Q: What surface of the target does the binder cover?

A: A patch of strands and loops on the FKBP-type PPIase domain of trigger factor from Natranaerobius thermophilus, mixing hydrophobic, polar and acidic residues. The structures and binding changes described here are computed predictions, not observations.

Q: The target sequence is: GDRLVIDFEGYVDGEPIEGGQAENHNIELGSNQFIPGFEEQLVGSKPGEEKEVKVTFPEDYQNEELKGKEATFNVKVKEIKKKNLL

The binder, a nanobody, starts as: QVQLVESGGGLVQPGGSLRLSCAASGFKFGNYAMTWVRQAPGKGPEWIATIDFFGGTDYDDSTKGRFTISRDNAKNTLYLQMTSLKPEDTALYYCAKAKTFFPPNPLEGIDYRGPGTQVTVSS

Computed backbone of the complex, before any changes:
Amino acid sequence: GDRLVIDFEGYVDGEPIEGGQAENHNIELGSNQFIPGFEEQLVGSKPGEEKEVKVTFPEDYQNEELKGKEATFNVKVKEIKKKNLL
Amino acid sequence: QVQLVESGGGLVQPGGSLRLSCAASGFKFGNYAMTWVRQAPGKGPEWIATIDFFGGTDYDDSTKGRFTISRDNAKNTLYLQMTSLKPEDTALYYCAKAKTFFPPNPLEGIDYRGPGTQVTVSS
């Protein structure tokens, strides 16, 4: 899939998540490396677009403080690198 | 305040096994991706494996199938199980904390690293 360069900041219950922020993070759509539902909400994004991404951490995560909770990520799409298709 | 301390290195014969540990403190360990990196004398750092916040793992092709990364969030400890060791695996092995809970580019998203533990594979 396409590769995006994003900034993001994640929140649970209105508070920033420790470790839930990054600048210039590279993400490849379709990689399944992120929270379920995260990548799908970035499909069709354009450079400069700001989006609110809502996900729920799975109940089976080892992180006791976050599992089962809904998180809101404020995401800014900075670059999109299209994968060449034949 | 962030502290990462590796242990478990040593001298081992070719074909042998070692289990490396990395004790972490000063941050919410379970909130971050963690990475093993090695550096042999005269070479640049080489990414080995990453385990993300979600428990997903990724490995460099050269060690895939021989090395296993794991974490125990209750003990704030990262592990690397190494098997079928070769002389080419001789290096300083260190663990590294990513800047976020998502997996980074292998070496660009590292925030802190430990001093490392030496692994020497030799007869």

Numbering runs sequentially along each chain, and all mutations are in the binder. The first mutant pairs Tyr32Arg in CDR1 with Phe102Gln in CDR3. Is it predicted to bind less or more avidly than the start, our baseline?

A: The start has no reliable pose, so its contacts are unknown. The prediction is less avidly. The mutant has no reliable pose either, so contacts cannot explain why.

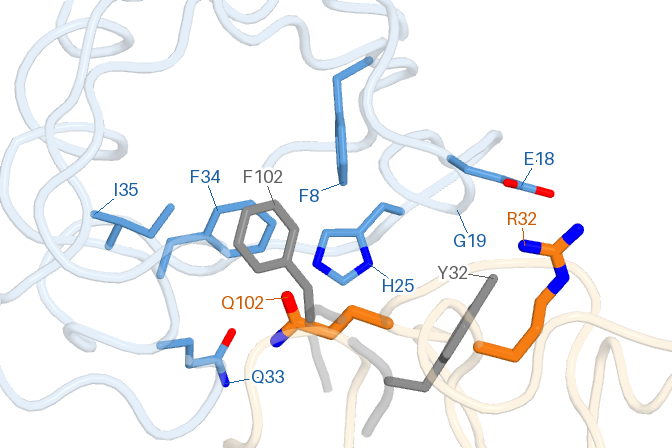
Phe102Gln and Tyr32Arg, with old side chains gray, new ones orange and target residues, including Phe8, Glu18 and Phe34, blue. The close-ups each come from a single predicted structure, whose polar contacts are dashed; the description keeps to bonds found in a majority of the models.

Q: Is Tyr32Leu with Phe54Leu, in CDR2, a gain, a loss or neutral?

A: A predicted loss. The binder's placement stays uncertain, and neither mutation can be singled out.

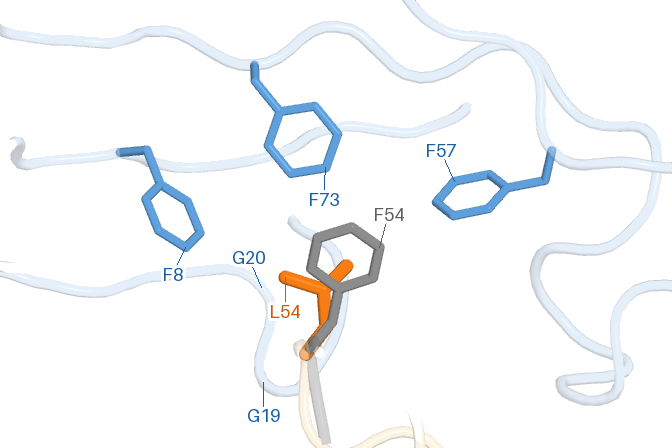
Phe54Leu with target Phe8, Phe57 and Phe73, the old binder laid onto the new pose.

Q: What affinity change is expected for Tyr32Arg with Phe101Trp, in CDR3?

A: A decrease, again without a dependable pose. Each mutant lacking Tyr32 fares worse, which suggests keeping it, though it never changes alone.

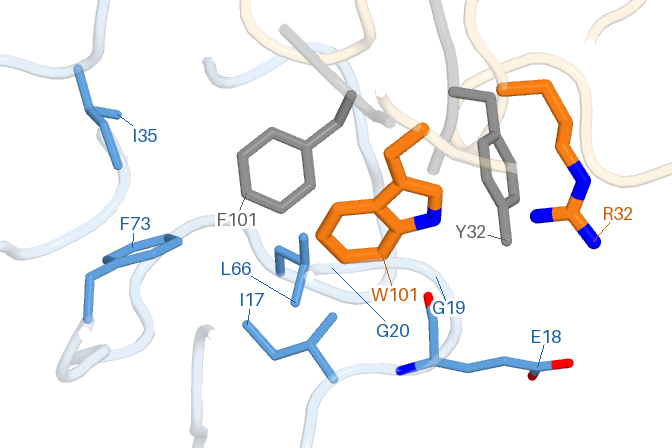
Phe101Trp and Tyr32Arg with target Glu18, Gly19 and Leu66.

Q: Does Lys28Thr, in CDR1, with Phe101Met bind less or more avidly?

A: Less avidly, the model says, offering no trustworthy contacts to interpret.

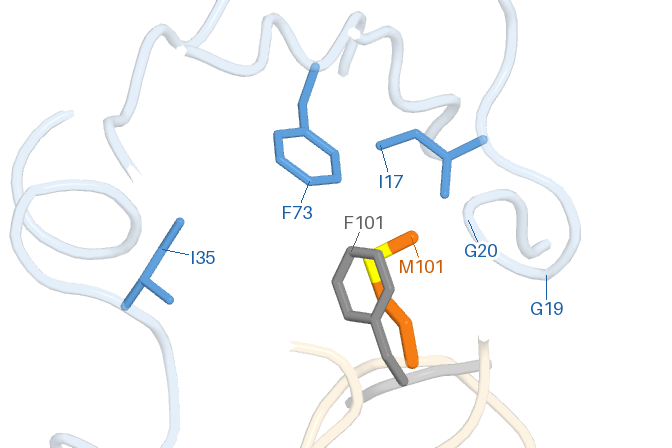
Phe101Met with target Ile17, Gly19 and Phe73.

Q: How would you label Phe27Asp with Gly30Ala, both in CDR1?

A: As a computed loss. The pose is unresolved, and the start remains the baseline.

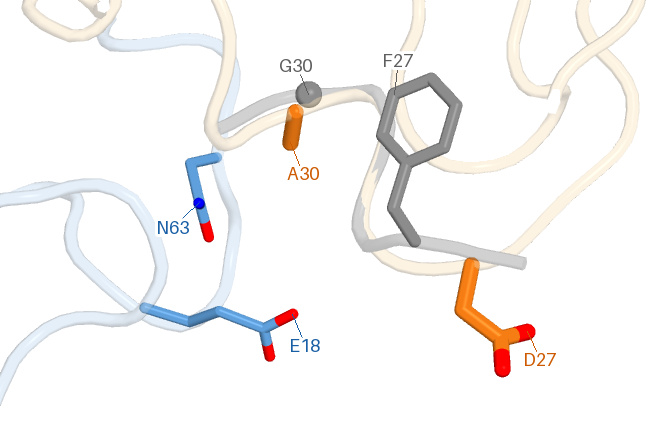
Gly30Ala and Phe27Asp with target Glu18 and Asn63.

Q: What change is expected from Asn31Ser, in CDR1, with Phe101Trp?

A: A decrease, with placement still in doubt. Neither pairing supports tryptophan at 101, although neither isolates it.

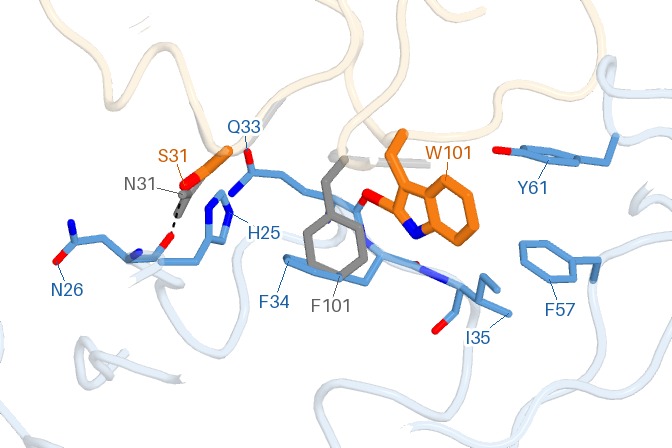
Phe101Trp and Asn31Ser with target His25, Phe34 and Tyr61, the old binder laid onto the new pose.

Q: Would Phe101Met with Pro104Asp, both in CDR3, bind less or more avidly?

A: More avidly, by prediction, and this becomes the baseline. A credible pose now appears. Met101 forms a backbone-to-backbone hydrogen bond with target Gly19 and rests against Gly20. Asp104 lies against target His25 and hydrogen-bonds to it and to both the side chain and backbone of Asn26.

Aspartate offers hydrogen-bond acceptors that proline's ring lacks, which plausibly anchors the loop to this strand. Phe101Met also appears in a weaker mutant, so it is no guarantee of improvement, but neither mutation is tested alone.

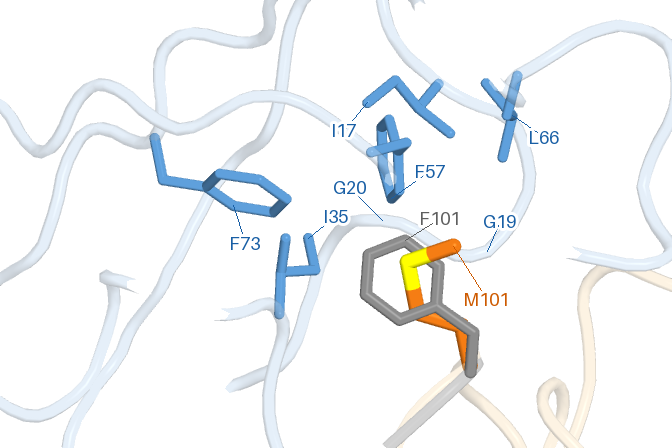
Phe101Met with target Gly19, Gly20 and Phe57.

Q: In this baseline, Asn31 hydrogen-bonds to target Asn63 and the Glu18 backbone, while Phe102 nestles among target Phe8, Phe34, Ile35 and Phe73. Is Asn31Leu with Phe102Tyr a gain, a loss or neutral?

A: A large predicted loss, and the pose becomes unreliable. Leucine cannot make asparagine's side-chain hydrogen bonds, and tyrosine would bring a hydroxyl into a greasy pocket. Either could be responsible.

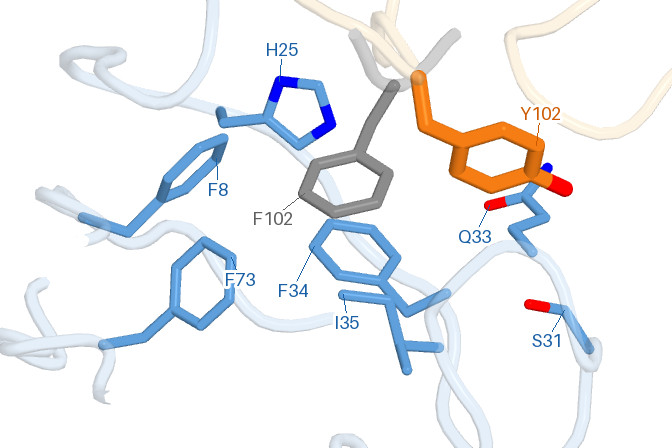
Phe102Tyr with target Phe8, Phe34, Ile35 and Phe73, the mutant laid onto the earlier design's pose.

Q: Thr100, in CDR3, sits against target Ala22. What is the expected affinity change for Thr100His?

A: None to speak of, so threonine stays. Histidine keeps that contact and adds a hydrogen bond to the backbone of target Gln21, which may only repay the cost of shedding water.

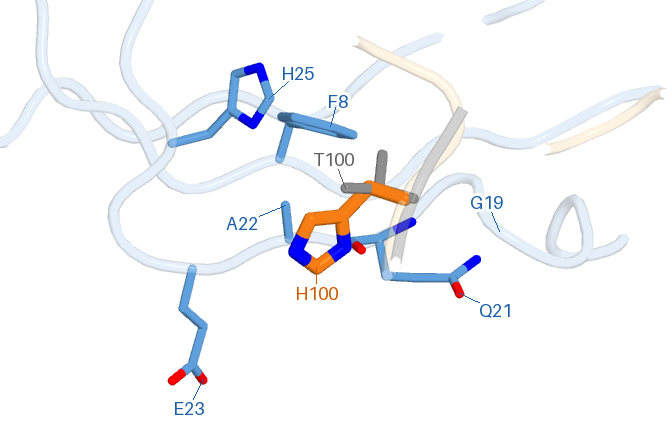
Thr100His with target Phe8, Gln21 and Ala22.

Q: Phe54 leans on target Gln33 and Tyr61. Does Phe54Gln bind less or more avidly?

A: More avidly in the model, and it is carried forward. Glutamine gives up target Gln33 but stays against Tyr61 and hydrogen-bonds to it. An amide probably suits these polar loop residues better than a phenyl ring does.

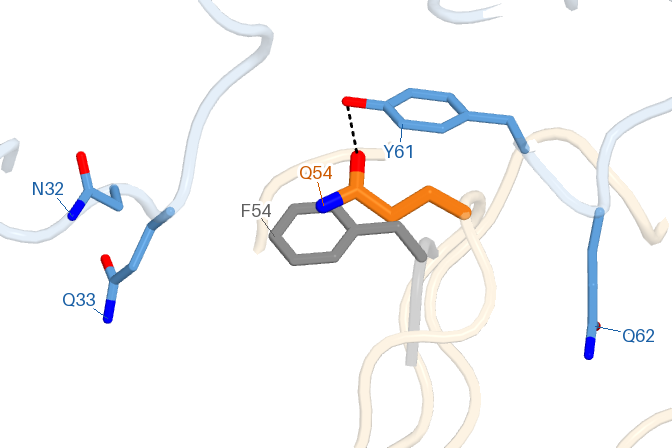
Phe54Gln with target Gln33, Tyr61 and Gln62.

Q: How would you label Gly30Thr, Phe53Val, Thr57Asn and Thr100Ser together?

A: Beforehand, the Gly30 backbone hydrogen-bonds to target Asn63, and Thr100 touches target Ala22. In CDR2, Phe53 contacts target Phe57, Tyr61 and Leu66, while the binder's Thr57 has no lasting partner. The mutant is a predicted gain and becomes the baseline.

Thr30 now lies against target Asn63 and bonds to it through its side chain. Val53 keeps only target Tyr61, Ser100 meets target Phe8, and Asn57 remains unengaged. Elsewhere, Gln54 switches its hydrogen bond from target Tyr61 to the Gln62 backbone, the Pro103 backbone bonds to target His25, and Asn105 settles against target Asn26. Smaller side chains at 53 and 100 may let the loops seat better, but the credit cannot be divided.

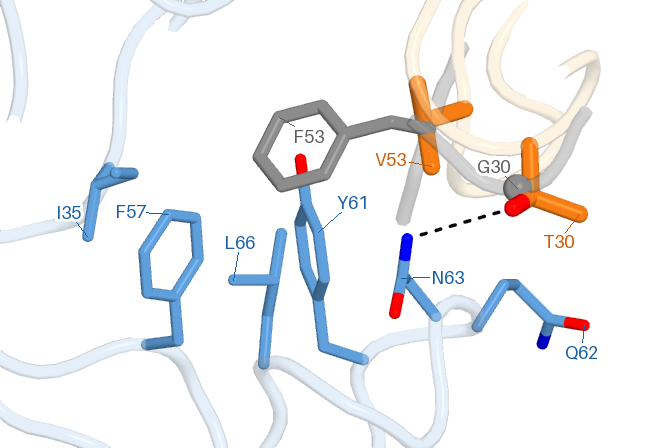
Phe53Val and Gly30Thr with target Phe57, Tyr61, Asn63 and Leu66.

Q: Asp52, in CDR2, has no consistent contact with the target. What change is expected from Asp52Asn?

A: Essentially none, and aspartate stays. Asparagine just grazes target Gln33, and Thr30 adds a backbone hydrogen bond to target Asn63. The charge at this peripheral position seems to matter little.

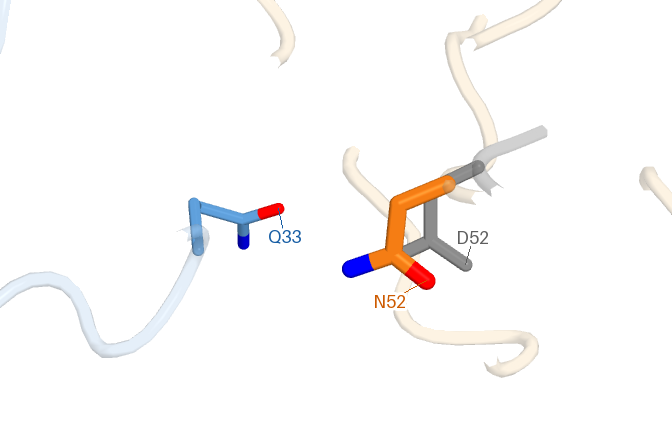
Asp52Asn with target Gln33.

Q: Neither Gly56 in CDR2 nor Ala98 in CDR3 steadily touches the target. Does Gly56Arg with Ala98Leu bind less or more avidly?

A: More avidly, as computed, and both join the baseline. Arg56 hydrogen-bonds to the backbone of target Asn32, Leu98 finds no stable partner, and Met101 loses its packing against target Gly19. Arginine's reach may usefully extend the interface, though leucine could help indirectly by shaping CDR3.

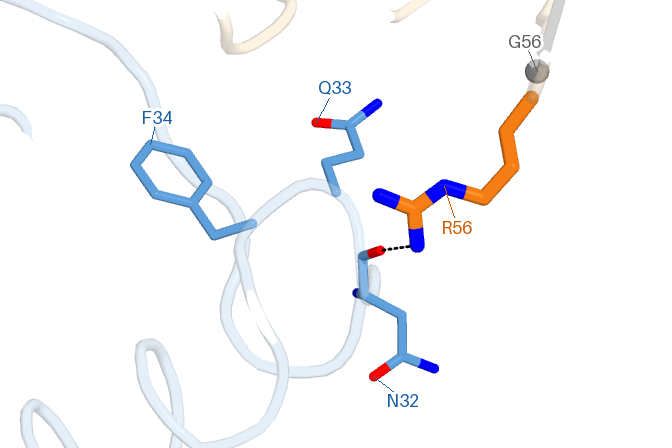
Gly56Arg with target Asn32, Gln33 and Phe34.

Q: Val53 touches target Tyr61, while Pro103 rests on target Gln33 and bonds through its backbone to target His25. Is Val53Met with Pro103Leu a gain, a loss or neutral?

A: A large modelled loss, although both positions keep their contacts and Met53 also reaches target Asn63. Met101 regains its packing with target Gly19, and Asp104 gains a hydrogen bond to target His25. However, Asp104 loses its packing and hydrogen bond with the side chain of target Asn26, and the binder's Glu108 loses its bond there too. Proline may hold CDR3 in shape for those contacts, or the longer residue at 53 may shift the binder.

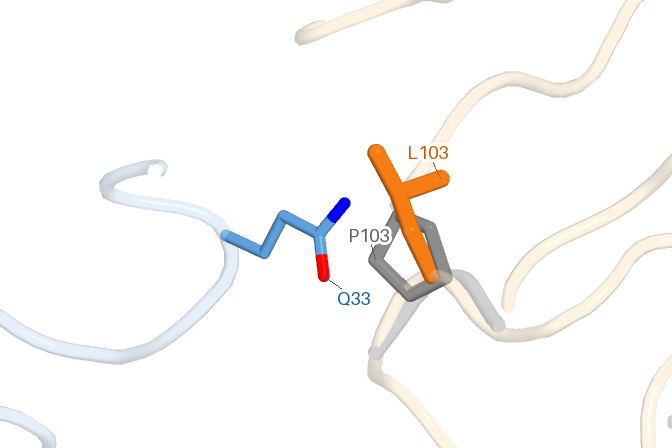
Pro103Leu with target Gln33.

Q: What is expected from Lys28Ile, Lys99Leu, Phe102Lys and Asp104His together?

A: In the baseline, Lys28 forms a salt bridge with target Glu65, and Lys99 in CDR3 brushes target Gly19 and Gln21. Phe102 fills the hydrophobic pocket, and Asp104 engages target His25 and Asn26. Predicted affinity falls sharply, and no dependable pose remains. Burying a charge in the pocket is probably costly, but removing the salt bridge and the aspartate could also contribute.

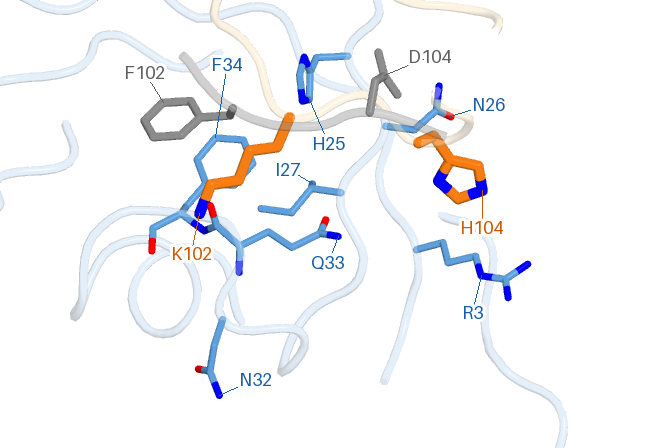
Phe102Lys and Asp104His with target His25, Asn26 and Phe34, the mutant laid onto the earlier design's pose.

Q: Ser100 contacts target Phe8, and Met101 touches target Phe57 while pairing backbones with Gly19. Does Ser100Gly with Met101Leu bind less or more avidly?

A: Far less avidly, by prediction. Gly100 leaves target Phe8 and only skims Gly19. Leu101 keeps the backbone bond but lies against target Gly19 and Leu66 instead of Phe57. Phe102 loses target Ile35, and Asp104 loses its bond to the side chain of target Asn26. Contacts added or rearranged at binder positions 28, 30 and 54 do not compensate. Flexible glycine or branched leucine may unsettle CDR3's fit around the pocket.

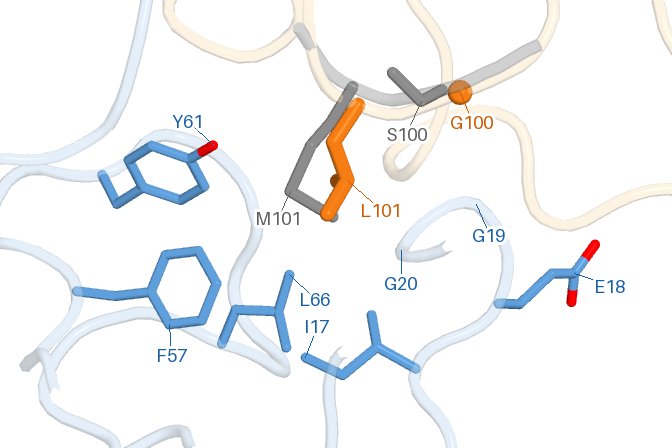
Met101Leu and Ser100Gly with target Gly19, Phe57 and Leu66.

Q: Which design is best overall?

A: The baseline carrying Gly30Thr, Phe53Val, Phe54Gln, Gly56Arg, Thr57Asn, Ala98Leu, Thr100Ser, Phe101Met and Pro104Asp. It is predicted to bind far better than the start, with a confidently modelled interface.

Its sequence is: QVQLVESGGGLVQPGGSLRLSCAASGFKFTNYAMTWVRQAPGKGPEWIATIDVQGRNDYDDSTKGRFTISRDNAKNTLYLQMTSLKPEDTALYYCAKLKSMFPDNPLEGIDYRGPGTQVTVSS

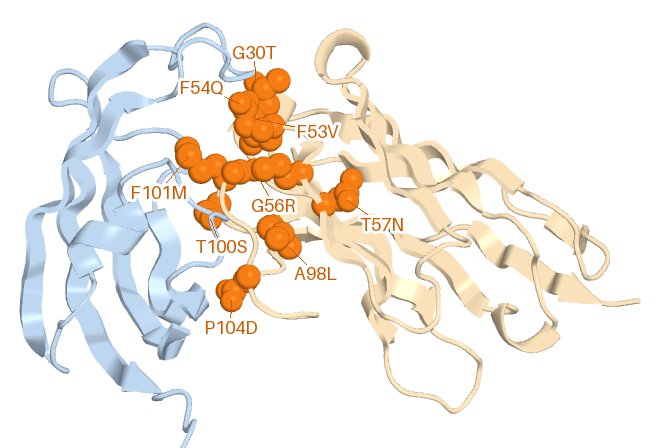
The whole final complex, with the target pale blue, the binder pale orange and side chains that differ from the start as orange spheres.

Q: What does this target want from a binder?

A: The predictions favor a hydrophobic center surrounded by hydrogen bonds. In CDR3, that means Phe102 in the pocket of target Phe8, Phe34, Ile35 and Phe73, flanked by a small serine at 100, an unbranched methionine at 101 and a rigid proline at 103. The polar Asp104, Asn105 and Glu108 then hold target Asn26.

In CDR1, they favor a positive Lys28 opposite target Glu65, with Thr30, Asn31 and Tyr32 hydrogen-bonding to the target loops bearing Glu18 and Asn63. In CDR2, they favor compact Val53 and polar Gln54 against target Tyr61, and a long Arg56 reaching target Asn32.

They disfavor mutants that put polarity or charge at 102, loosen or reshape its neighbors, or strip away the surrounding polar contacts, and an extra hydrogen bond is not always a gain. Only Phe54Gln shows a predicted benefit in isolation, so the other preferences rest on combined mutations and modelled contacts.